# Fitting a minibinder to a Shewanella histidine kinase

The binder covers a surface of a Shewanella histidine kinase made of the target's N-terminal segment, one face of a helix and an exposed strand edge. Two of the binder's strands pair with the target's backbone, and its first helix lies against the surface between them.

Target sequence: MPKIIFNSGELNQVLINILVNAIQACEYMTNHTSKIGVDLTQVNDEILLNVTDNGCGMSEEVQQRIFDAFYTTKPVGTGTGIGMSIVLQILEQHDAKIVVKSELNKGTSIQIYFPISTSM

Starting binder, 89 residues: NEISFAELAYRALASAAIADRYGIDFYLKAVDEDGNTLLSYNNKTGELELSPEFSYEAFEEYIESFNEDDSEIKEDLKEFLKLFKKKNQ

Folding the sequences together gives this model.
Amino acid sequence: MPKIIFNSGELNQVLINILVNAIQACEYMTNHTSKIGVDLTQVNDEILLNVTDNGCGMSEEVQQRIFDAFYTTKPVGTGTGIGMSIVLQILEQHDAKIVVKSELNKGTSIQIYFPISTSM
Amino acid sequence: NEISFAELAYRALASAAIADRYGIDFYLKAVDEDGNTLLSYNNKTGELELSPEFSYEAFEEYIESFNEDDSEIKEDLKEFLKLFKKKNQ
């Protein structure tokens, strides 16, 4: 069974931040059947976690900035606004990778690649 | 900390369960490298698939790691546990 090396509390923080972002993206939609998918698969020597939503999505410009500290498109006082920069920091500390694919008004896919620990 | 593929799936399920409170349809599917389903759940249809290798002990241990401030999440996970045990019988 494949295993990863990861701080348990920081893993929870990553997962919750990503899922809450997907939920919030769906809440901006009206007359919409909101859906969230979570897929875990093994890809070569990594575990791929793919979180998809059909929420509001992001423009290409926003996607390039979502990891900047304190970057947010939300009004002041309506959210934390710092979750994705922290997610990136935690993932980099664990040699994990994150890929964001999004299209405005269509949804977002966030892909995390966790390195599998060798048992040798 | 070593975290197994199964435990990662449990943690992802716990986080995704938050969506259920917002009335959002969600699914989770964890598939090993051979294409075998470890865990699959869809909250819209109620469909559930568990591998024979599913560890109830590991899942119970994860549930008990939540404190009182997270009581709603903890209760949701306990309901998943009941569903999983019923399916295994």
């Amino acid at each position: 069974m494949p295993k990863i090396i990861f701080n348990s509390g920081e893993l929870n923080q990553v997962l919750i931040n990503i899922l809450v972002n997907a939920i919030q993206a769906c809440e901006y939609m009206t007359n919409h059947t909101s859906k969230i998918g979570v897929d875990l698969t093994q890809v070569n020597d990594e575990i791929l976690l793919n979180v998809t939503d059909n929420g509001c999505g992001m423009s290409e410009e926003v996607q390039q900035r979502i990891f900047d500290a304190f970057y947010t498109t939300k009004p002041v006082g309506t959210g934390t606004g710092i979750g994705m920069s922290i997610v990136l920091q935690i993932l980099e500390q664990h040699d994990a990778k994150i890929v964001v694919k999004s299209e405005l008004n269509k949804g977002t896919s966030i892909q995390i690649y966790f390195p599998i620990s060798t048992s040798m | 900390n070593e975290i197994s593929f199964a435990e990662l799936a449990y943690r992802a399920l716990a986080s995704a369960a938050i969506a259920d409170r917002y009335g959002i349809d969600f699914y989770l599917k964890a598939v090993d490298e051979d294409g075998n389903t470890l865990l699959s759940y869809n909250n819209k249809t109620g469909e559930l698939e568990l591998s024979p290798e599913f560890s109830y002990e590991a899942f119970e241990e994860y549930i008990e790691s939540f404190n009182e401030d997270d009581s709603e999440i903890k209760e949701d996970l306990k309901e998943f546990l009941k569903l999983f045990k019923k399916k295994n019988q």

All structures and changes in binding described here come from computed models of the complex, not from measurement. Each trial mutates the incumbent, the best design so far, and its mutations are kept only if the variant ranks higher. Because they come in groups, their individual effects can only be inferred.

## Trial 1: Y22F, I24T, K29Q

The binder's Tyr22 rests on target Ile23 and Glu27, Ile24 touches target Ile23 and Ser34 through Ile36, and Lys29 pairs with the target's backbone. With these mutations, binding is expected to decrease relative to the incumbent. Gln29 keeps the pairing, but Phe22 loses Glu27 and Thr24 loses Ile23. Thinner coverage of the target helix may be the cost.

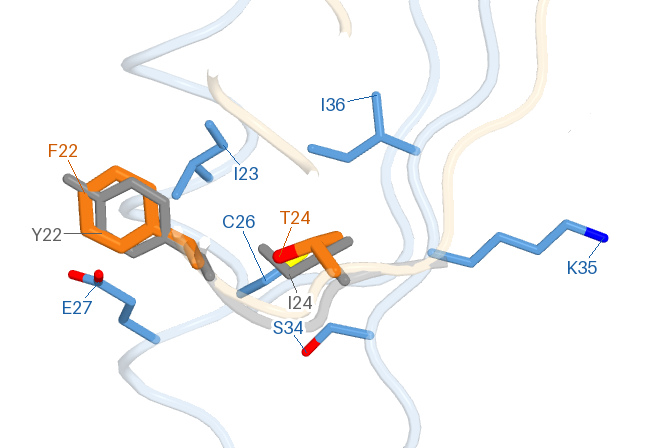
I24T and Y22F near target Ile23, Glu27 and Ser34 through Ile36, with old side chains gray, new ones orange and target residues blue. Here and below, any dashes link polar atoms that lie close in one sampled model; some don't hold up in repeat predictions, and the text doesn't count them.

## Trial 2: N1S, Y22F, L28H

The binder's Asn1 hydrogen-bonds to target Ser8, Tyr22 meets Ile23 and Glu27, and Leu28 lies against Val38. This set is likely detrimental to binding. Ser1 loses the Ser8 bond, while Phe22 keeps both neighbors. His28 bonds to the Val38 backbone, but may be too polar beside that hydrophobic side chain.

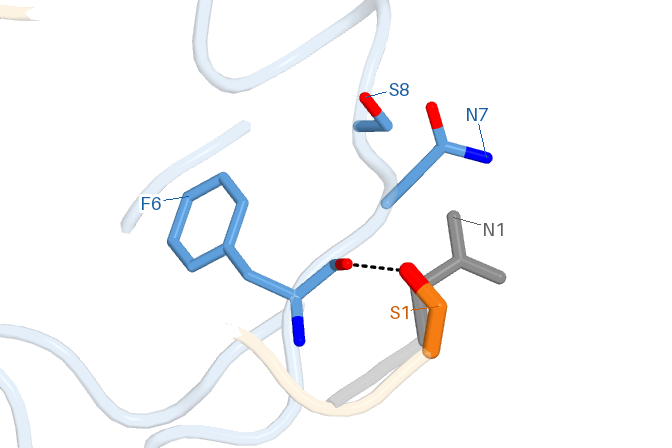
N1S beside target Phe6, Asn7 and Ser8.

## Trial 3: R11V, I18M, A30Y

The binder's Arg11 touches target Leu11 and hydrogen-bonds to Asn12, while Ile18 contacts Ile23 and Ala30 contacts Leu40. Think of these mutations as a predicted downgrade. Met18 and Tyr30 keep their partners, but Val11 touches only Leu15. Valine cannot replace arginine's hydrogen bond, which may contribute.

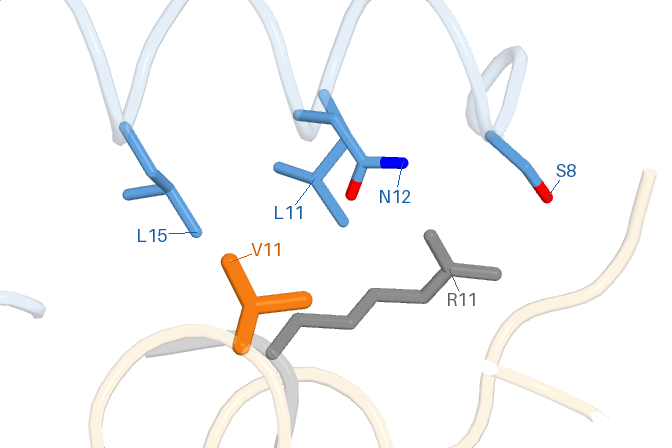
R11V among target Ser8, Leu11, Asn12 and Leu15.

## Trial 4: D25K, L28I, A30F

All three positions lie on the binder's second strand, where Asp25 pairs with target Ser34 and Ile36, Leu28 meets Val38, and Ala30 meets Leu40. The combination appears strongly detrimental to predicted binding. Lys25 keeps the pairing and reaches Thr33, but Ile28 only grazes Val38. Phe30 still contacts Leu40, and its ring may crowd the site.

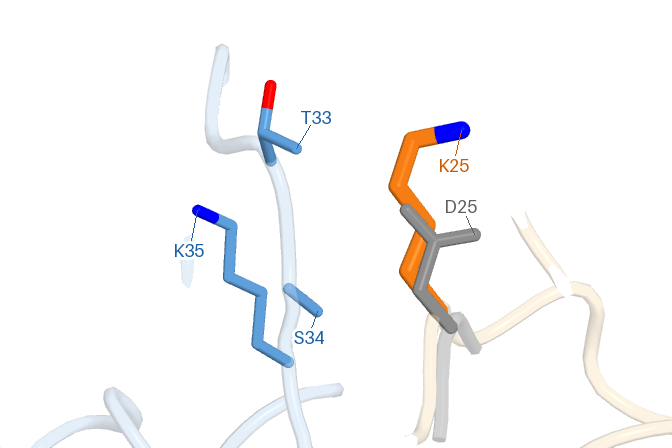
D25K beside target Thr33, Ser34 and Lys35.

## Trial 5: E2D, F26Q, L28N

The binder's Glu2 touches target Ile5 and forms a salt bridge with Lys3, Phe26 covers Ile36, and Leu28 covers Val38. The modelled interaction loses much of its strength. The shorter Asp2 gives up the salt bridge, Gln26 hardly reaches Ile36, and Asn28 bonds to the Val38 backbone. Polar amides probably make poor covers for these hydrophobic side chains.

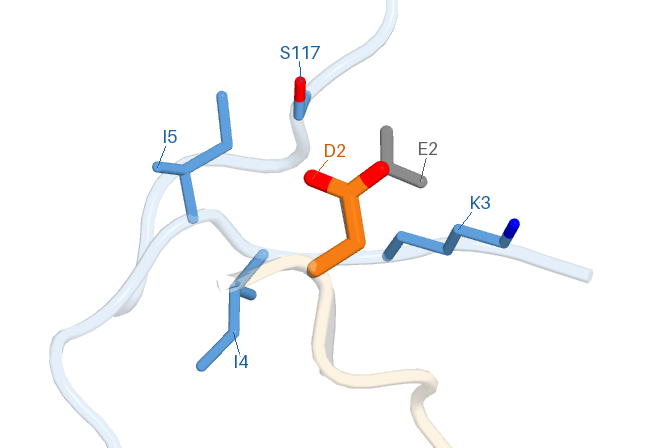
E2D near target Lys3, Ile4, Ile5 and Ser117.

## Trial 6: F26Y, K29R, E33K

The binder's Phe26 contacts target Ile36, Lys29 pairs with Val38 and Leu40, and Glu33 hydrogen-bonds to Gln42. This variant is predicted to bind better and becomes the incumbent. Tyr26 and Arg29 preserve the old contacts, and Lys33 touches Gln42 without the hydrogen bond. The contacts do not explain the gain, although added positive charge near the target's acidic Asp39 could help.

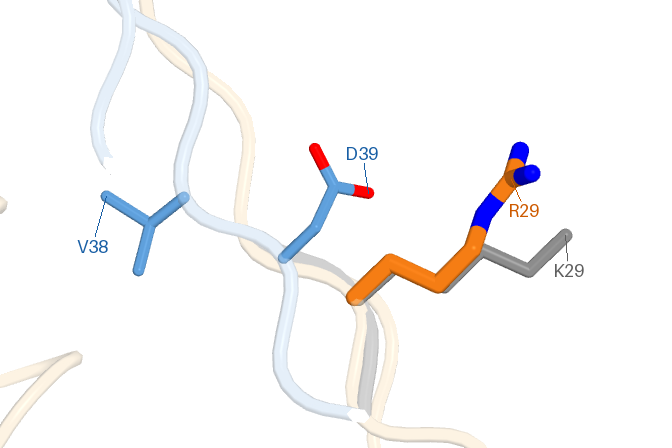
K29R beside target Val38 and Asp39.

## Trial 7: N1L, F5L, A16D

The binder's Asn1 bonds to target Ser8, Phe5 sits among Met1, Pro2, Leu40, Thr41 and Ile47, and Ala16 grazes Leu19 and Val38. Binding is expected to fall sharply. Leu1 loses the Ser8 bond, Leu5 loses Met1 and Thr41, and Asp16 finds no stable partner. A charge placed beside hydrophobic residues is a plausible liability.

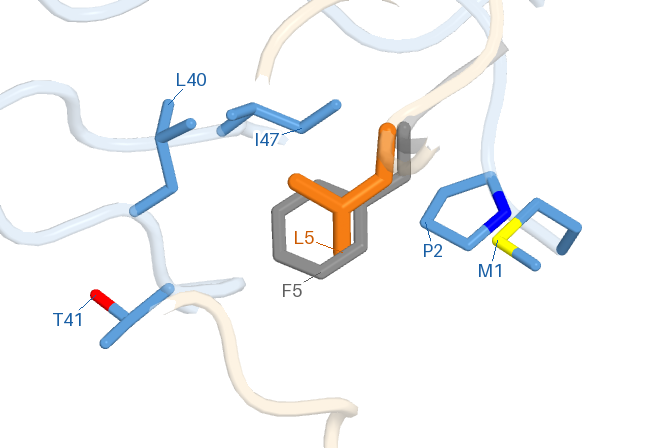
F5L among target Met1, Pro2, Leu40, Thr41 and Ile47.

## Trial 8: N1F, A12K, I73Y

The binder's Asn1 bonds to target Ser8, Ala12 lightly touches Leu15, Val38 and Leu40, and Ile73 brushes Ile16. These mutations are likely very detrimental to binding. Phe1 keeps only its backbone pairing, and Tyr73 makes no lasting contact. Lys12 reaches in among Leu15, Val38 and Leu49, where burying a charge is probably costly.

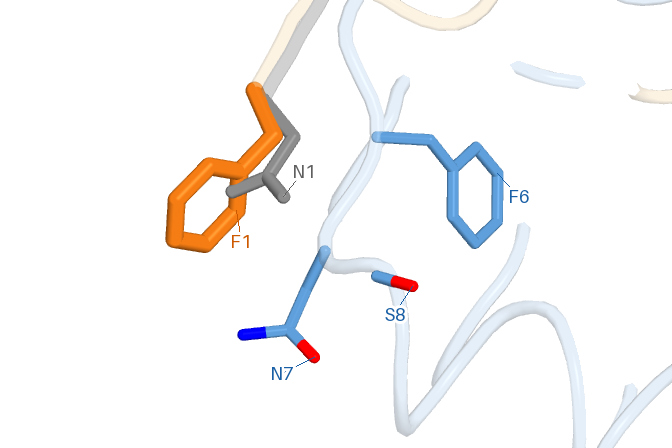
N1F beside target Phe6, Asn7 and Ser8.

## Trial 9: E2D, I24V, F66V

The binder's Glu2 forms its salt bridge with target Lys3, Ile24 contacts Ile23, Ser34 and Ile36, and Phe66 skims Asn12. This set counts as neutral for predicted binding. Asp2 again loses the salt bridge, Val24 loses Ile23, and Val66 has no steady partner. These contacts seem dispensable, which points toward the mutations at 26 and 28 as the trouble in trial 5.

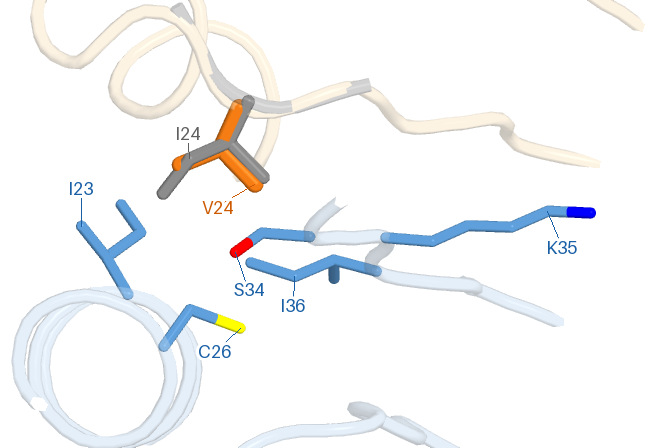
I24V near target Ile23, Cys26 and Ser34 through Ile36.

## Trial 10: L8I, A12F, L38Y

The binder's Leu8 contacts target Leu11, Leu40, Ile47 and Phe114, Ala12 grazes Leu15, Val38 and Leu40, and Leu38 brushes Met1. The mutations appear inconsequential for modelled binding. Ile8 trades Leu11 and Phe114 for Ile4, and Tyr38 settles on Met1. Phe12 reaches Leu15, Val38, Leu49 and Val51, so gains may offset losses. The room it finds suggests that charge, more than size, is the problem with Lys12.

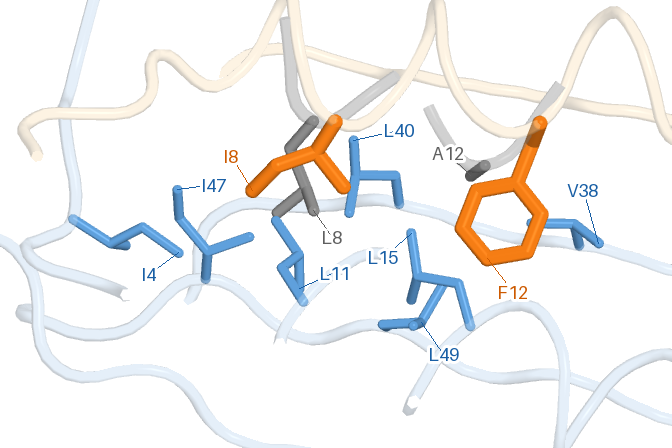
L8I and A12F among target Ile4, Leu11, Leu15, Val38, Leu40, Ile47 and Leu49.

## Trial 11: A12G, L28F, R29K

The binder's Ala12 makes only light contacts, Leu28 lies on target Val38, and Arg29 pairs with Val38 and Leu40. The predicted interaction keeps the incumbent's strength. Gly12 just reaches Leu15, Phe28 still covers Val38, and Lys29 retains the pairing. Preserving hydrophobicity at 28 and positive charge at 29 may be enough.

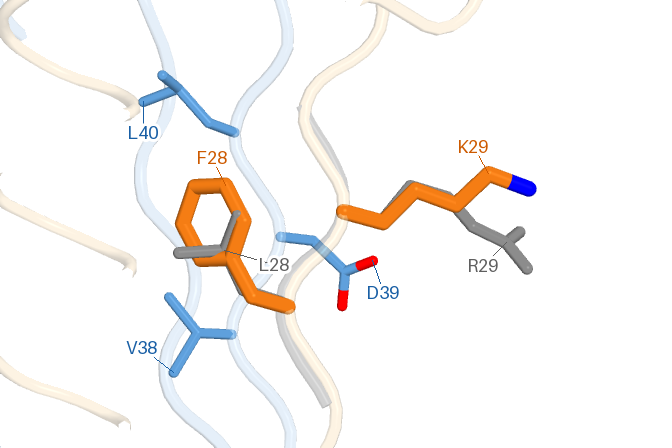
R29K and L28F along target Val38, Asp39 and Leu40.

## Trial 12: N1S, F5L, I24V

The binder's Asn1 bonds to target Ser8, Phe5 occupies the pocket by Pro2 and Leu40, and Ile24 touches Ile23, Ser34 and Ile36. This variant is predicted to bind about as well as the incumbent. Ser1 loses the Ser8 bond, Leu5 loses Met1 and Thr41, and Val24 exchanges Ile23 for Cys26. With Leu5 tolerated and the Ser8 bond expendable, A16D becomes the leading suspect in trial 7.

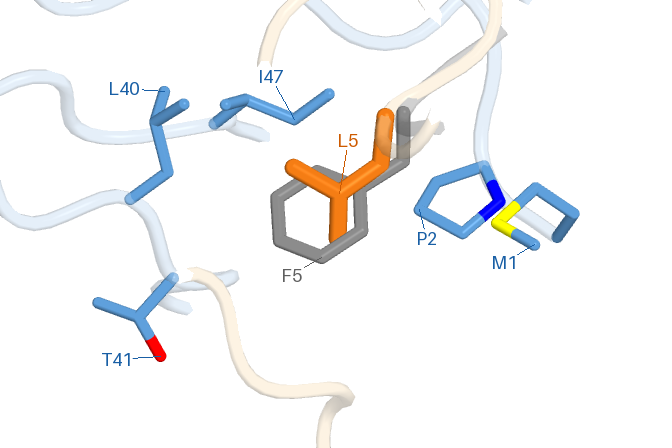
F5L within reach of target Pro2, Leu40 and Ile47, with Met1 and Thr41 also drawn.

## Trial 13: N1E, D25E, A30Y

The binder's Asn1 bonds to target Ser8, Asp25 pairs with Ser34 and Ile36, and Ala30 touches Leu40. Binding is expected to decrease. Glu1 keeps the Ser8 bond, but Glu25 contacts Lys35 and loses the Ser34 pairing. Tyr30 stays on Leu40, and every variant with a ring here has fallen behind, again suggesting crowding.

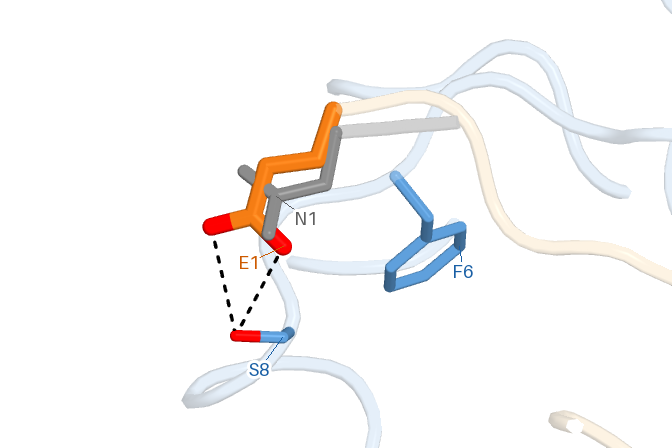
N1E beside target Phe6 and Ser8.

## Trial 14: S4A, F5W, Y22N

The binder's Ser4 skims the target's N-terminus, Phe5 sits in the pocket beside it, and Tyr22 spans Ile23 and Glu27. The set is likely detrimental to binding. Ala4 remains peripheral, Trp5 loses Met1 and Thr41 despite its size, and Asn22 loses Glu27. Leu5 sheds the same contacts harmlessly, so tryptophan's bulk or the loss of Tyr22 seems more likely to matter.

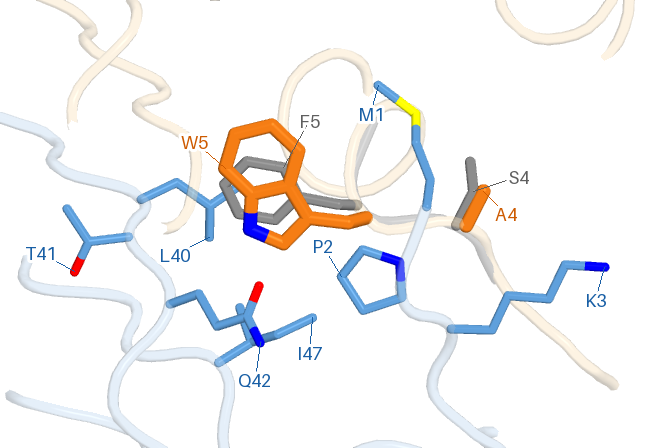
F5W and S4A near target Met1 through Lys3, Leu40 through Gln42, and Ile47.

## Trial 15: I3W, S15Q, L38R

The binder's Ile3 contacts target Ile4, Phe6 and Leu11, Ser15 contacts Leu15, Ile16 and Leu19, and Leu38 brushes Met1. The result is a predicted downgrade. Trp3 adds Ser8 and a bond to the Phe6 backbone, Gln15 trades Leu19 for a bond to Asn12, and Arg38 has no steady partner. The binder's Phe5 also loses packing against Met1 and Pro2, so the bulky tryptophan may disturb its neighbors.

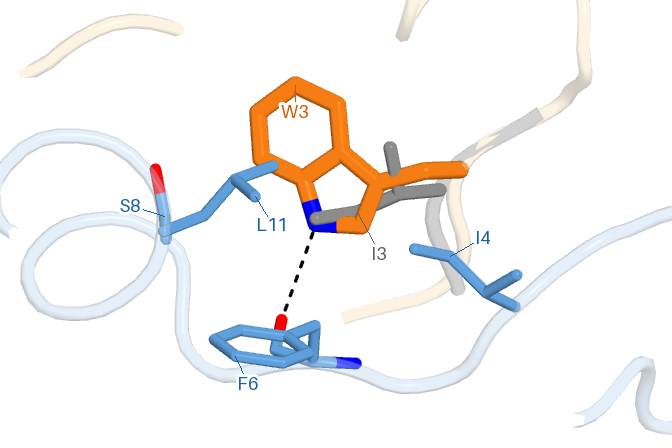
I3W among target Ile4, Phe6, Ser8 and Leu11.

## Trial 16: Y22S, L28Q, K33Y

The binder's Tyr22 spans target Ile23 and Glu27, Leu28 covers Val38, and Lys33 touches Gln42. These mutations appear detrimental to modelled binding. Gln28 and Tyr33 keep their partners, but Ser22 scarcely reaches Ile23. Uncovering the target helix and placing another polar group against Val38 could both contribute.

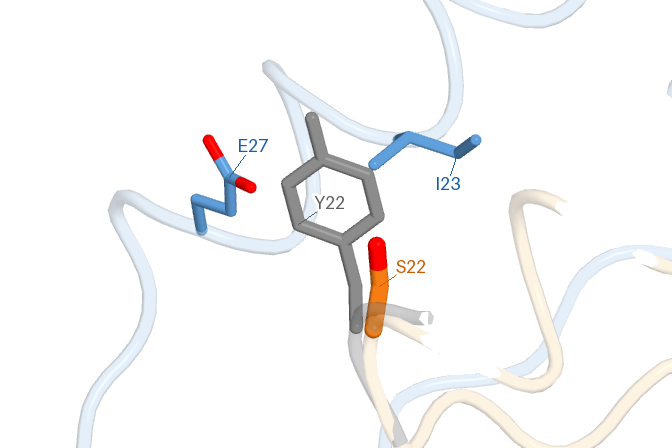
Y22S beside target Ile23 and Glu27.

## Trial 17: N1S, F5Y, A30V

The binder's Asn1 bonds to target Ser8, Phe5 sits among Met1, Pro2, Leu40, Thr41 and Ile47, and Ala30 touches Leu40. The predicted interaction gains greatly in strength, and this variant becomes the incumbent. Tyr5 keeps its ring against Pro2, Leu40 and Ile47 and adds hydrogen bonds to the backbone of Leu40 and Thr41, probably through its hydroxyl. Val30, a good strand former, contacts Leu40 without a ring's bulk. Ser1 loses the Ser8 bond and has brought no gain in earlier sets, so the other two mutations are likelier contributors.

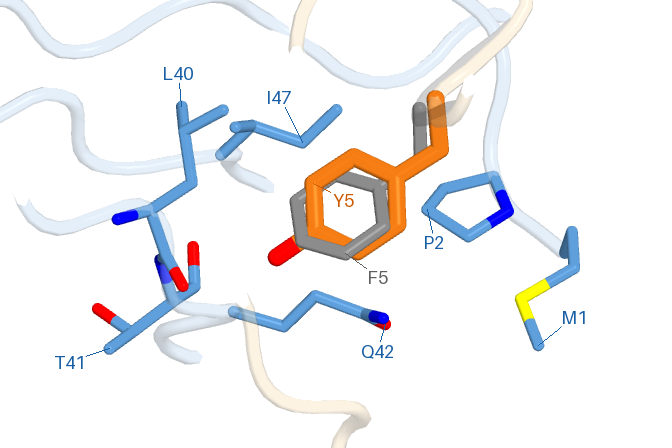
F5Y among target Met1, Pro2, Leu40, Thr41, Gln42 and Ile47.

## Trial 18: S15A, Y27S, L28F

The binder's Ser15 contacts target Leu15 and Leu19, and Leu28 covers Val38. Tyr27 pairs with the target strand, lies over Gly37 and Asp39, and hydrogen-bonds to Asp39. This variant is predicted to bind far worse. Ala15 and Phe28 keep their partners, whereas Ser27 retains only backbone pairing. Since Phe28 is tolerated in trial 11, losing the tyrosine is the likeliest cause: glycine has no side chain and leaves a space that a ring can cover.

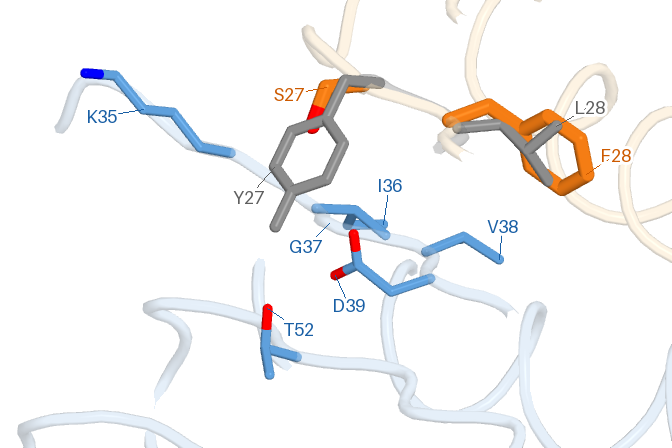
Y27S and L28F along target Lys35 through Asp39, with Thr52 also drawn.

## The resulting design

The best design is that of trial 17, which carries F26Y, K29R and E33K together with N1S, F5Y and A30V. It is predicted to bind far better than the starting binder. Its interface is modelled with confidence and includes a salt bridge from the binder's Arg29 to target Asp39.

Final sequence: SEISYAELAYRALASAAIADRYGIDYYLRVVDKDGNTLLSYNNKTGELELSPEFSYEAFEEYIESFNEDDSEIKEDLKEFLKLFKKKNQ

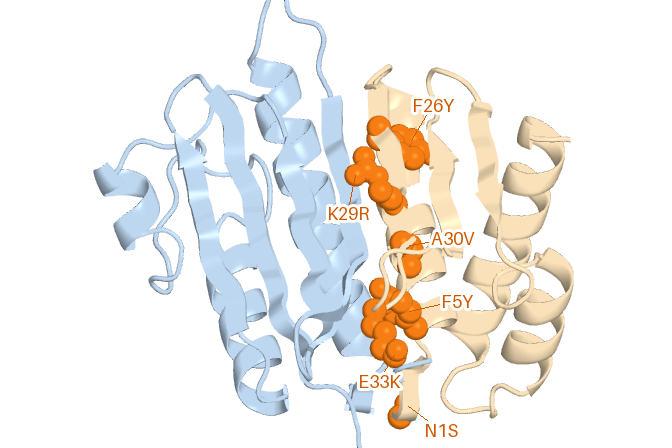
The final complex, with the target pale blue, the binder pale orange and side chains that differ from the start as orange spheres.

## What this target wants from a binder

The predictions favor backbone pairing at two sites: binder residues 1 and 3 with target Phe6 and Ile4, and the binder's second strand with target Ser34 through Leu40. Along that strand, they favor an aromatic residue at 26 against Ile36, tyrosine at 27 over Gly37, leucine or phenylalanine at 28, a positive charge at 29, and valine at 30.

On the binder's first helix, the models favor tyrosine at 5, which combines hydrophobic packing with hydrogen bonds to the target's backbone. They also favor a hydrophobic residue at 8, arginine at 11 near target Ser8 and Asn12, and tyrosine at 22 against Ile23 and Glu27.

The substitutions to avoid, judging from predictions for grouped mutations, are charges at binder positions 12 and 16, polar residues at 28, rings at 30, tryptophan at 3 or 5, and small side chains at 22 or 27.